# Fitting a nanobody to a patchwork of charge and grease

The site in question posed a mixed chemical problem. Its loops and strands set oily side chains beside charges of both signs. Covering oily surface usually helps a binder, but covering a charge strips away its water, a cost that a well-placed partner has to repay.

The target was a DUF3016 domain-containing protein from Pseudoalteromonas: MKCLHVITLVCLSPLAALAGEANVTWRDFNDYRDVVPANESKAGYHKRIASQFEKHLSKLMAKAPDGYQLNITFDDIDLAGDVRFSMHDIRIVKPIFFPRLKISYTLTDNNGAIVAQAQEKVLKDLSFMDRVRTGRDSEFYYDKRLLSAWYKNEIAAKEQG

The starting binder was this nanobody: ELQLVESGGGLVQAGGSLTVSCAASGRISRIDFMGWSRQAPGKERELVAGIDEDGDIVYADTVKGRFTISRDNAKNTLYLQMNSLKPEDTAMYYCAALVQDSRGYNYLYWGQGTQVTVSG

The predicted pose of the binder on its target:
Amino acid sequence: MKCLHVITLVCLSPLAALAGEANVTWRDFNDYRDVVPANESKAGYHKRIASQFEKHLSKLMAKAPDGYQLNITFDDIDLAGDVRFSMHDIRIVKPIFFPRLKISYTLTDNNGAIVAQAQEKVLKDLSFMDRVRTGRDSEFYYDKRLLSAWYKNEIAAKEQG
Amino acid sequence: ELQLVESGGGLVQAGGSLTVSCAASGRISRIDFMGWSRQAPGKERELVAGIDEDGDIVYADTVKGRFTISRDNAKNTLYLQMNSLKPEDTAMYYCAALVQDSRGYNYLYWGQGTQVTVSG
């Protein structure tokens, strides 16, 4: 009776890479300082803002440890630039029209413990036009860059600790 | 309606100092940002300095360390102290205010301007 050595090849199932999640709460968009569309409907524009910001935050949280949860509320939004009806209904980007976001958030670890939080924290970039633009996505670029800077400086450090 | 009136411009020697002021009057509901822009002949208007509703300040790189912006909230007056003036600072200086109305619409108001001329 010959002993057969069976090498059991453990096929690793494609485990979905578990990452942190971002959960976003919106106010009524009509209550934000400046989310005014240039040449399109309010409803369509507001949905696109929500989608773009949610995607961006999810991308940032994809680097977080598994089970981490970012619960964030946008208390206010003032998009970079300004829409002037007398200027062909376009969003004008000039230094005086800096981006400003107000957020309330809680970051929890995989046990549900709070590792970072803030209420009505103001994010703004008064010098936003002094830096070279990078990246290929231009829609809401300055507003997304402001979120990325906040995440890097205030959230990513807490995920390590 | 918000009105902005600049004053304090004039002729000054290179290396000298000058203070310009901007008095705001009329309907003042919410001023998100006040600032100074300047325009030299044949050039675009450029932001020189500004202060937002939280008191945070920005300066153009060309004036950092030489110019100081300040605001007197009781008088609704914006000041720009300009030191170590150079001929390239010669321009019309405009006060600007970004105001949000009760509906959330933003309005940009300008004063008439005050001339600053730096000789030498």

Residues are numbered sequentially along each chain, not by an antibody scheme. Every structure and binding effect here was a computed prediction, and none should be taken as an experimental result. Each design was compared with the best so far, which I will call the parent.

## CDR2 and its surroundings

The first design combined Ile57Tyr, Val58Tyr and Ala96Trp, and its predicted affinity increased. In the binder's CDR2, position 57 only grazed target Leu126 with either side chain. Val58 had rested on Leu126, while the longer Tyr58 also reached target Ser127 and hydrogen-bonded to target Asp130. In CDR3, Trp96 packed against target Ile96, which alanine had hardly reached. No single change could yet take the credit, and all three passed into the new parent.

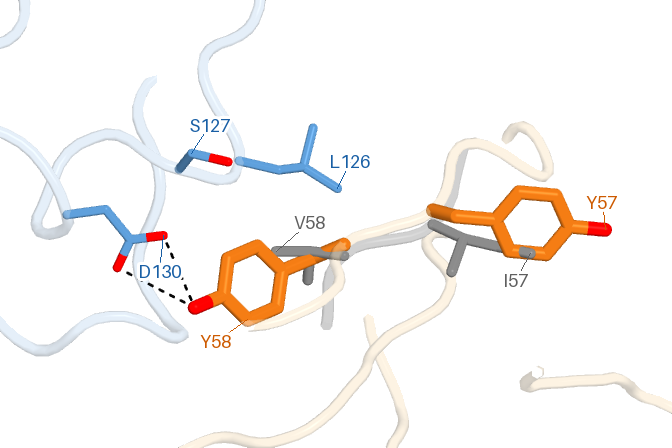
Val58Tyr and Ile57Tyr beside target Leu126, Ser127 and Asp130, with old side chains in gray, new ones in orange and target residues in blue. Dashes in these pictures mark polar contacts in a single prediction; the text counts only contacts that most of the models share.

Next came Tyr58Asp, and the predicted call was much weaker binding. The design had no reliable pose, so we can only reason from the parent: aspartate would remove the ring lying on target Leu126 and bring a negative charge toward target Asp130.

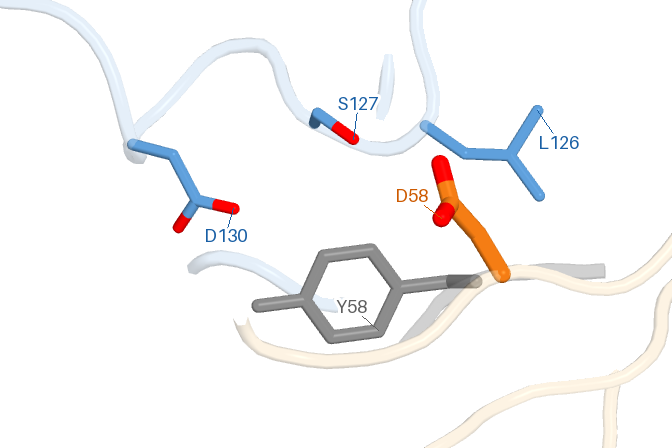
Tyr58Asp laid onto the parent's pose, with target Leu126, Ser127 and Asp130.

For the design with Asp32Glu, Glu53Tyr and Leu98Ile, computed binding strength shrank sharply. In the parent, binder Asp32 and Glu53 had formed salt bridges with target Arg33 and Arg100, respectively, and binder Leu98 had leaned on target Phe97. Any of these might have been disturbed, but no dependable complex emerged to show which.

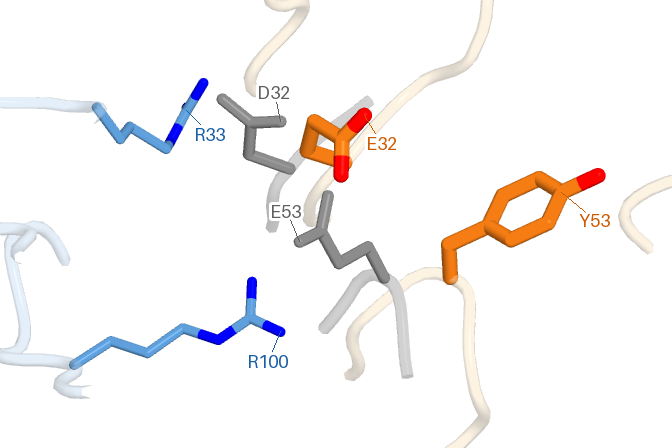
Glu53Tyr and Asp32Glu laid onto the parent's pose, near target Arg33 and Arg100.

## The base of CDR3

The binder was then modified through Trp96Ala, and its predicted affinity rose. The restored alanine gave up the tryptophan's packing on target Ile96, so the contacts did not explain the gain. This design became the parent, keeping only the two tyrosines from the first set of changes.

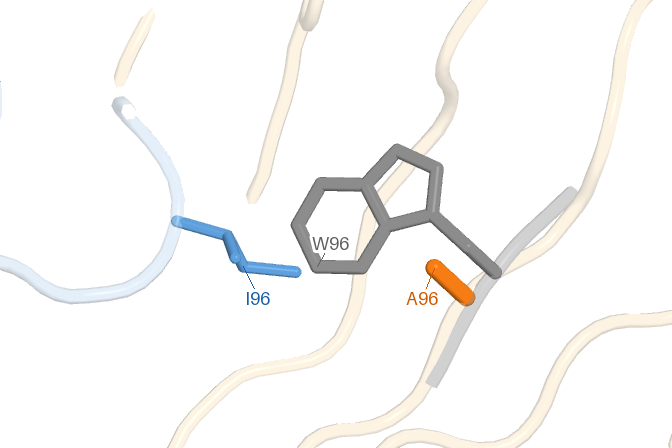
Trp96Ala in the binder, next to target Ile96.

## Along CDR2, with the neighboring loops

For Asp52Tyr, the modelled verdict was strongly unfavorable. Binder Asp52 had sat against target Phe98 and Leu126 while pairing with target Lys124. An aromatic ring might seem to suit those oily neighbors, but the design could not be placed with confidence. Losing the charge, adding bulk, or both could have been responsible.

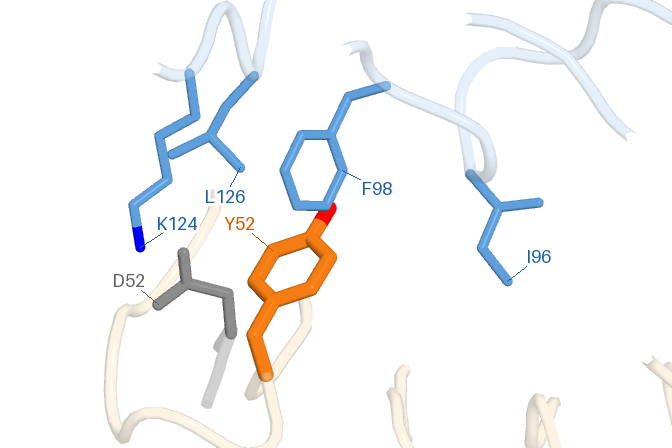
Asp52Tyr among target Ile96, Phe98, Lys124 and Leu126.

When Tyr58Phe was introduced into the parent, predicted binding was weakened. The ring still lay on target Leu126 and Ser127, but the hydrogen bond to target Asp130 was gone. Since these side chains differ only by a hydroxyl, the comparison suggested that this bond contributed something beyond the ring's packing.

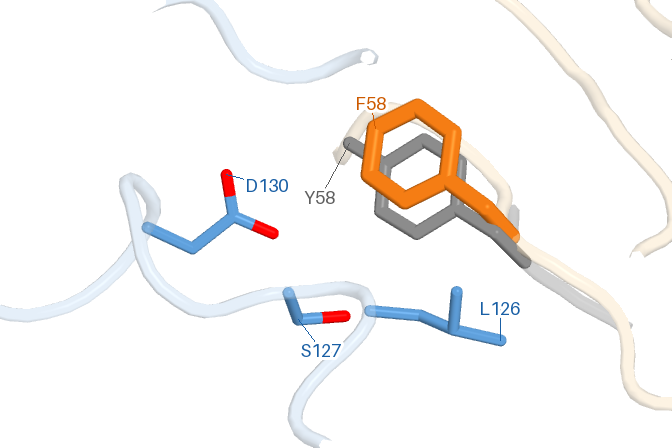
Tyr58Phe with target Leu126, Ser127 and Asp130.

With Arg30His, Tyr58Leu and Gly104Leu together, expected affinity decreased steeply. Binder Arg30 had stood near the like charge of target Arg33, whereas histidine made no lasting contact. Leu58 lost the bond to target Asp130 and lay against target Phe98, Lys124 and Leu126. Gly104 had skimmed target Arg33, Asp34 and Val36, while Leu104 made a backbone hydrogen bond with target His88. The whole binder shifted, and the loss could not be pinned on one change.

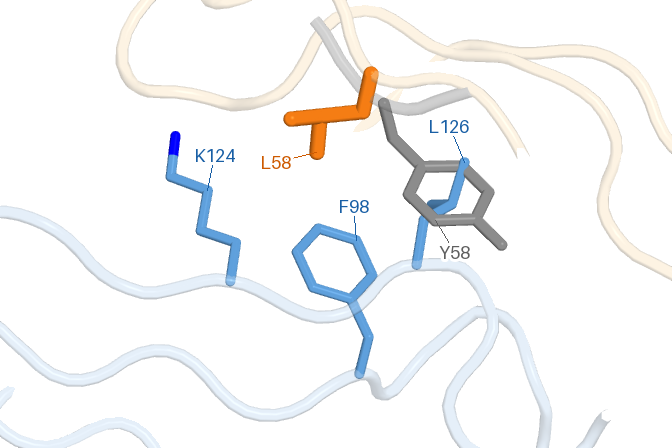
Tyr58Leu with target Phe98, Lys124 and Leu126, the parent laid onto the new pose.

Then came Glu53Asp, and the prediction was a large reduction in binding. The binder's glutamate had paired with target Arg33, and the aspartate, one carbon shorter, paired with target Arg100 instead. New CDR3 packing on target Arg84 and Phe85 did not compensate. Reach apparently mattered here even when charge was preserved.

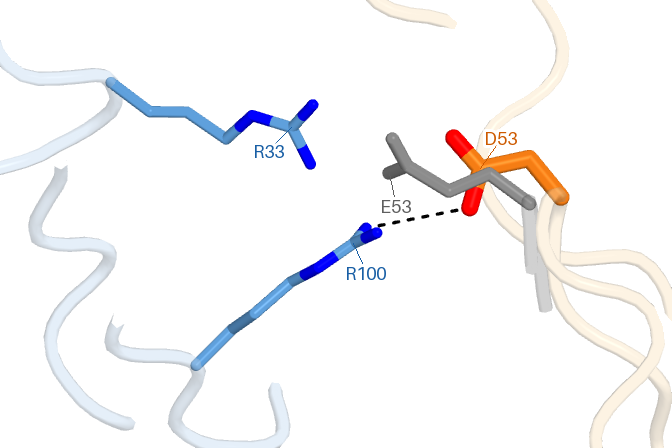
Glu53Asp with target Arg33 and Arg100.

For the design carrying Asp52Thr, Tyr105Trp and Asn106Ser, modelled binding strength dropped a long way. In the parent, binder Tyr105 had just brushed target Val36, and Asn106 had hydrogen-bonded to target Asp82. The new arrangement was uncertain. Threonine, like tyrosine before it, could not supply Asp52's salt bridge to target Lys124, though the other changes may have shared the blame.

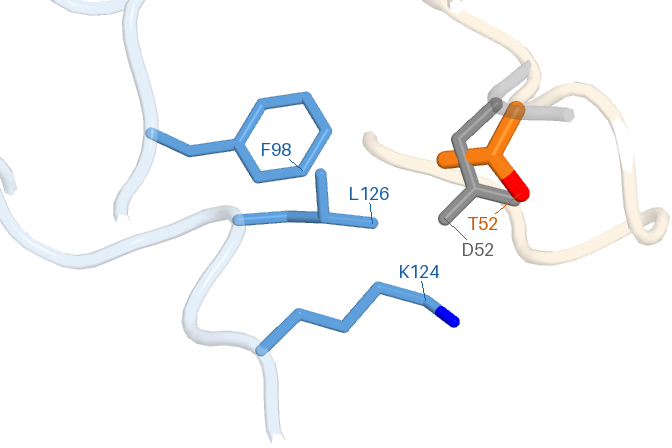
Asp52Thr beside target Phe98, Lys124 and Leu126.

The parent was next altered through Glu53Trp, and its computed affinity fell heavily. A bulky, neutral ring replaced the acid that had paired with target Arg33, and no convincing pose remained. That fitted the idea that this position needed a negative charge at a suitable distance.

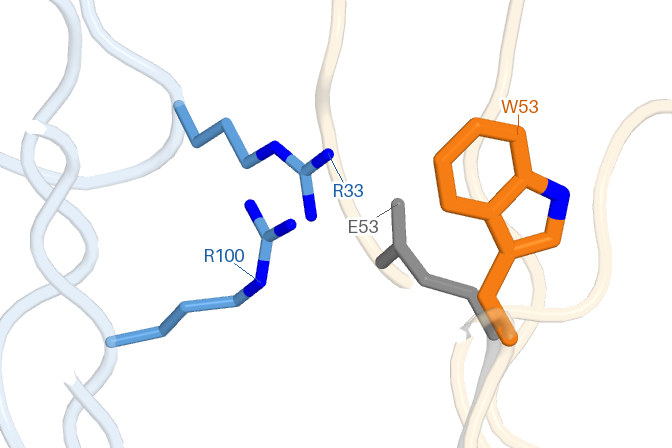
Glu53Trp laid onto the parent's pose, near target Arg33 and Arg100.

On Glu53Asp, Tyr58Val and Gln100Arg together, the predicted verdict was very unfavorable. The design shortened the acid serving target Arg33, removed the hydroxyl serving target Asp130, and put a positive charge where binder Gln100 had rested on that same arginine. Its contacts could not be read reliably, but Glu53Asp had already been costly alone.

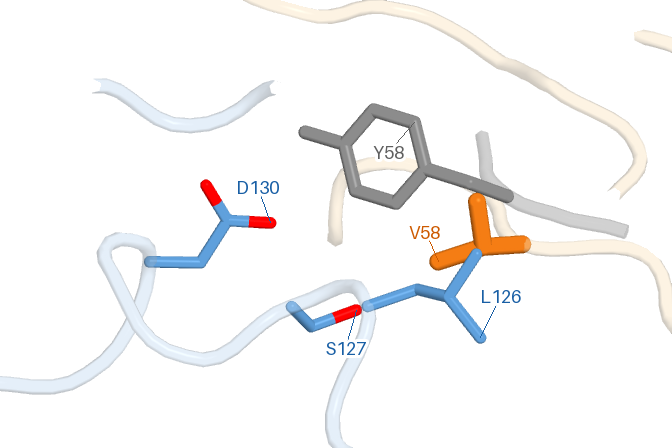
Tyr58Val with target Leu126, Ser127 and Asp130.

When Asp32Asn, Tyr58Asp and Gln100Arg entered the parent, modelled binding was weakened. In a shifted pose, binder Asn32 hydrogen-bonded to target Arg33, which Asp32 had scarcely touched in this parent. Binder Arg100 kept the glutamine's packing on Arg33 and bonded to its backbone. Asp58 lay on target Lys124 and Leu126 without the bond to Asp130, and binder Asp54 lost its bridge to Lys124. The losses presumably outweighed the new bonds.

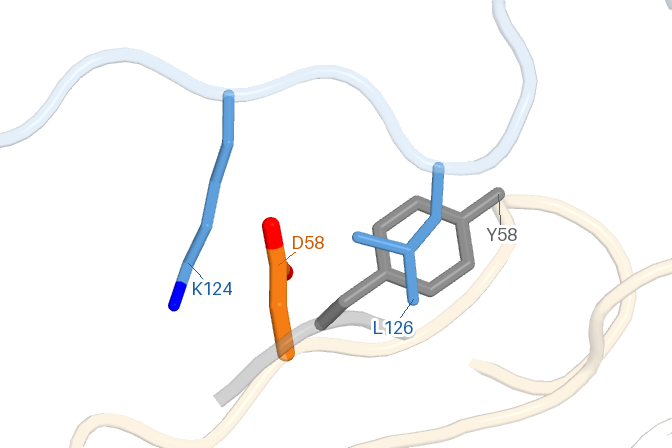
Tyr58Asp with target Lys124 and Leu126, the parent laid onto the new pose.

With Arg30Lys, Asp54Glu and Tyr58Phe, expected affinity decreased greatly, and there was no trustworthy pose. Lysine kept the positive charge that had sat near target Arg33, and glutamate lengthened the acid that had bridged target Arg100 and Lys124. Tyr58Phe alone had cost less, so one or both of the other changes probably added to the damage.

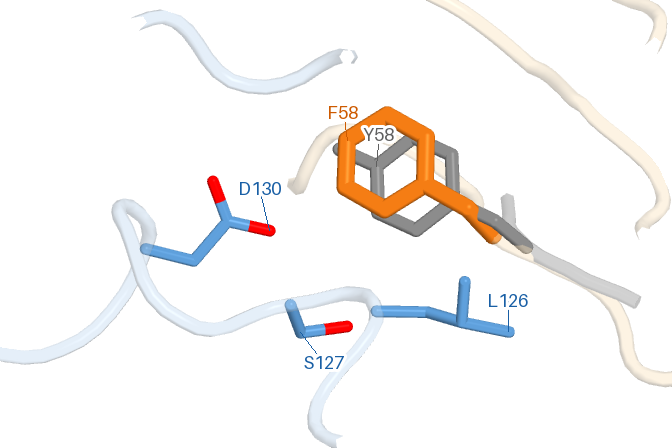
Tyr58Phe beside target Leu126, Ser127 and Asp130.

## CDR3 and the edge of CDR2

Next was Asn106Lys, and the predicted call was much stronger binding. The binder's asparagine had touched and hydrogen-bonded to target Asp82. Lysine still lay against that residue, but also packed on target Phe97, formed salt bridges with target Asp34 and Asp78, and hydrogen-bonded to the backbone of target Gly81. Nearby, binder Arg103 and Tyr105 gained packing on target Phe85 and Arg84, respectively.

Lysine is a hydrocarbon chain with a charged tip, which plausibly suited a spot where an aromatic ring adjoined several acids, despite the like charge of target Arg91 close by. This design became the parent.

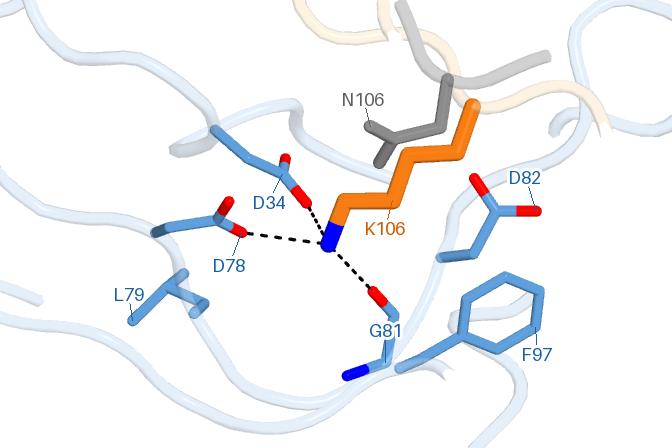
Asn106Lys among target Asp34, Asp78, Leu79, Gly81, Asp82 and Phe97.

For Ala96Trp in this new parent, computed binding strength stayed about the same. Tryptophan again turned a glancing contact with target Ile96 into packing, and binder Trp110 joined it there. Extra contact had once more brought no benefit, and alanine stayed.

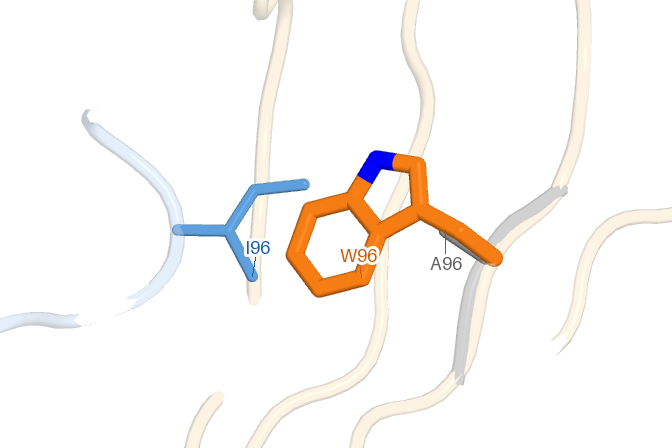
Ala96Trp in the binder, next to target Ile96.

The binder was modified through Tyr57Ile, and its predicted affinity held roughly steady. Neither side chain did more than graze target Leu126. The parent kept Tyr57, but the result pointed to Tyr58 as the likelier source of the early gain.

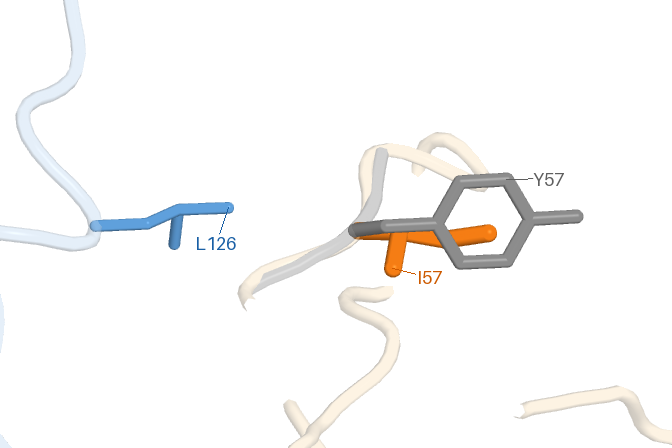
Tyr57Ile beside target Leu126.

For Leu108Trp, the modelled verdict was strongly unfavorable. The CDR3 leucine had fitted against target Ile96, and with tryptophan the binder found no well-defined placement. The larger ring may simply have lacked room.

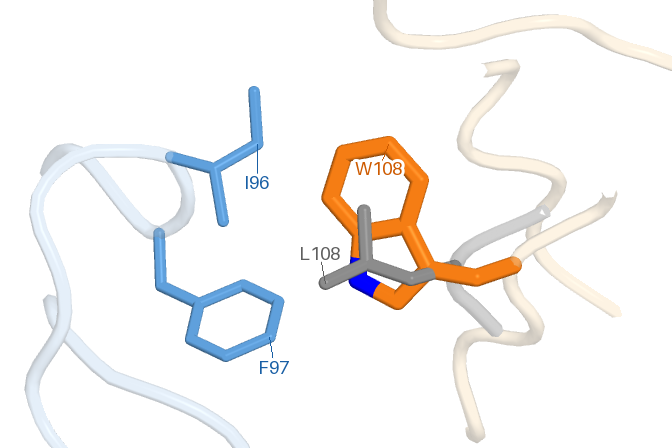
Leu108Trp with target Ile96 and Phe97.

## The interface as a whole

The best design carried Ile57Tyr, Val58Tyr and Asn106Lys, and was predicted to bind far better than the start, with a confidently modelled interface.

Its sequence was: ELQLVESGGGLVQAGGSLTVSCAASGRISRIDFMGWSRQAPGKERELVAGIDEDGDYYYADTVKGRFTISRDNAKNTLYLQMNSLKPEDTAMYYCAALVQDSRGYKYLYWGQGTQVTVSG

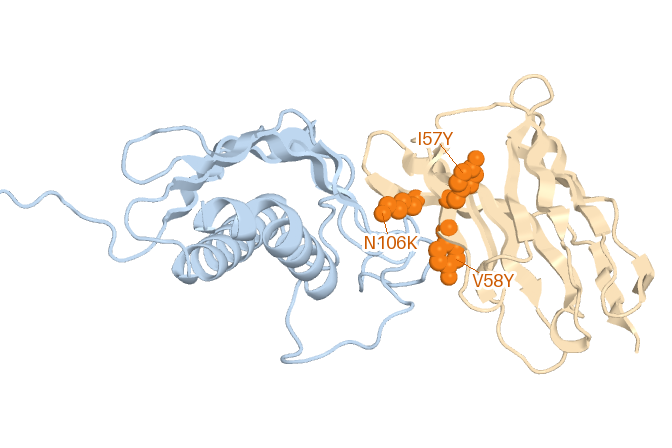
The whole final complex, with the target in pale blue, the binder in pale orange and side chains that differ from the start as orange spheres.

So what did this target want? The predictions favored side chains that combined packing with a polar tip: lysine at binder position 106, reaching target Asp34 and Asp78, and tyrosine at 58, covering target Leu126 while bonding to Asp130. They also favored keeping the CDR2 acids, with Asp52 facing target Lys124, Glu53 facing target Arg33 and, less directly tested, Asp54 bridging target Arg100 and Lys124. Binder Phe33, Leu98 and Leu108 covered the target's oily Ile96, Phe97 and Phe98, although only Leu108 was changed alone.

The predictions argued against replacing the acids at binder positions 52 and 53 with aromatic rings, shortening Glu53, removing the hydroxyl or placing an acid at 58, and putting tryptophan at 108. Added bulk at 57 or 96 bought nothing clear. Overall, they favored matching charge and reach to each patch of the target over simply adding contact.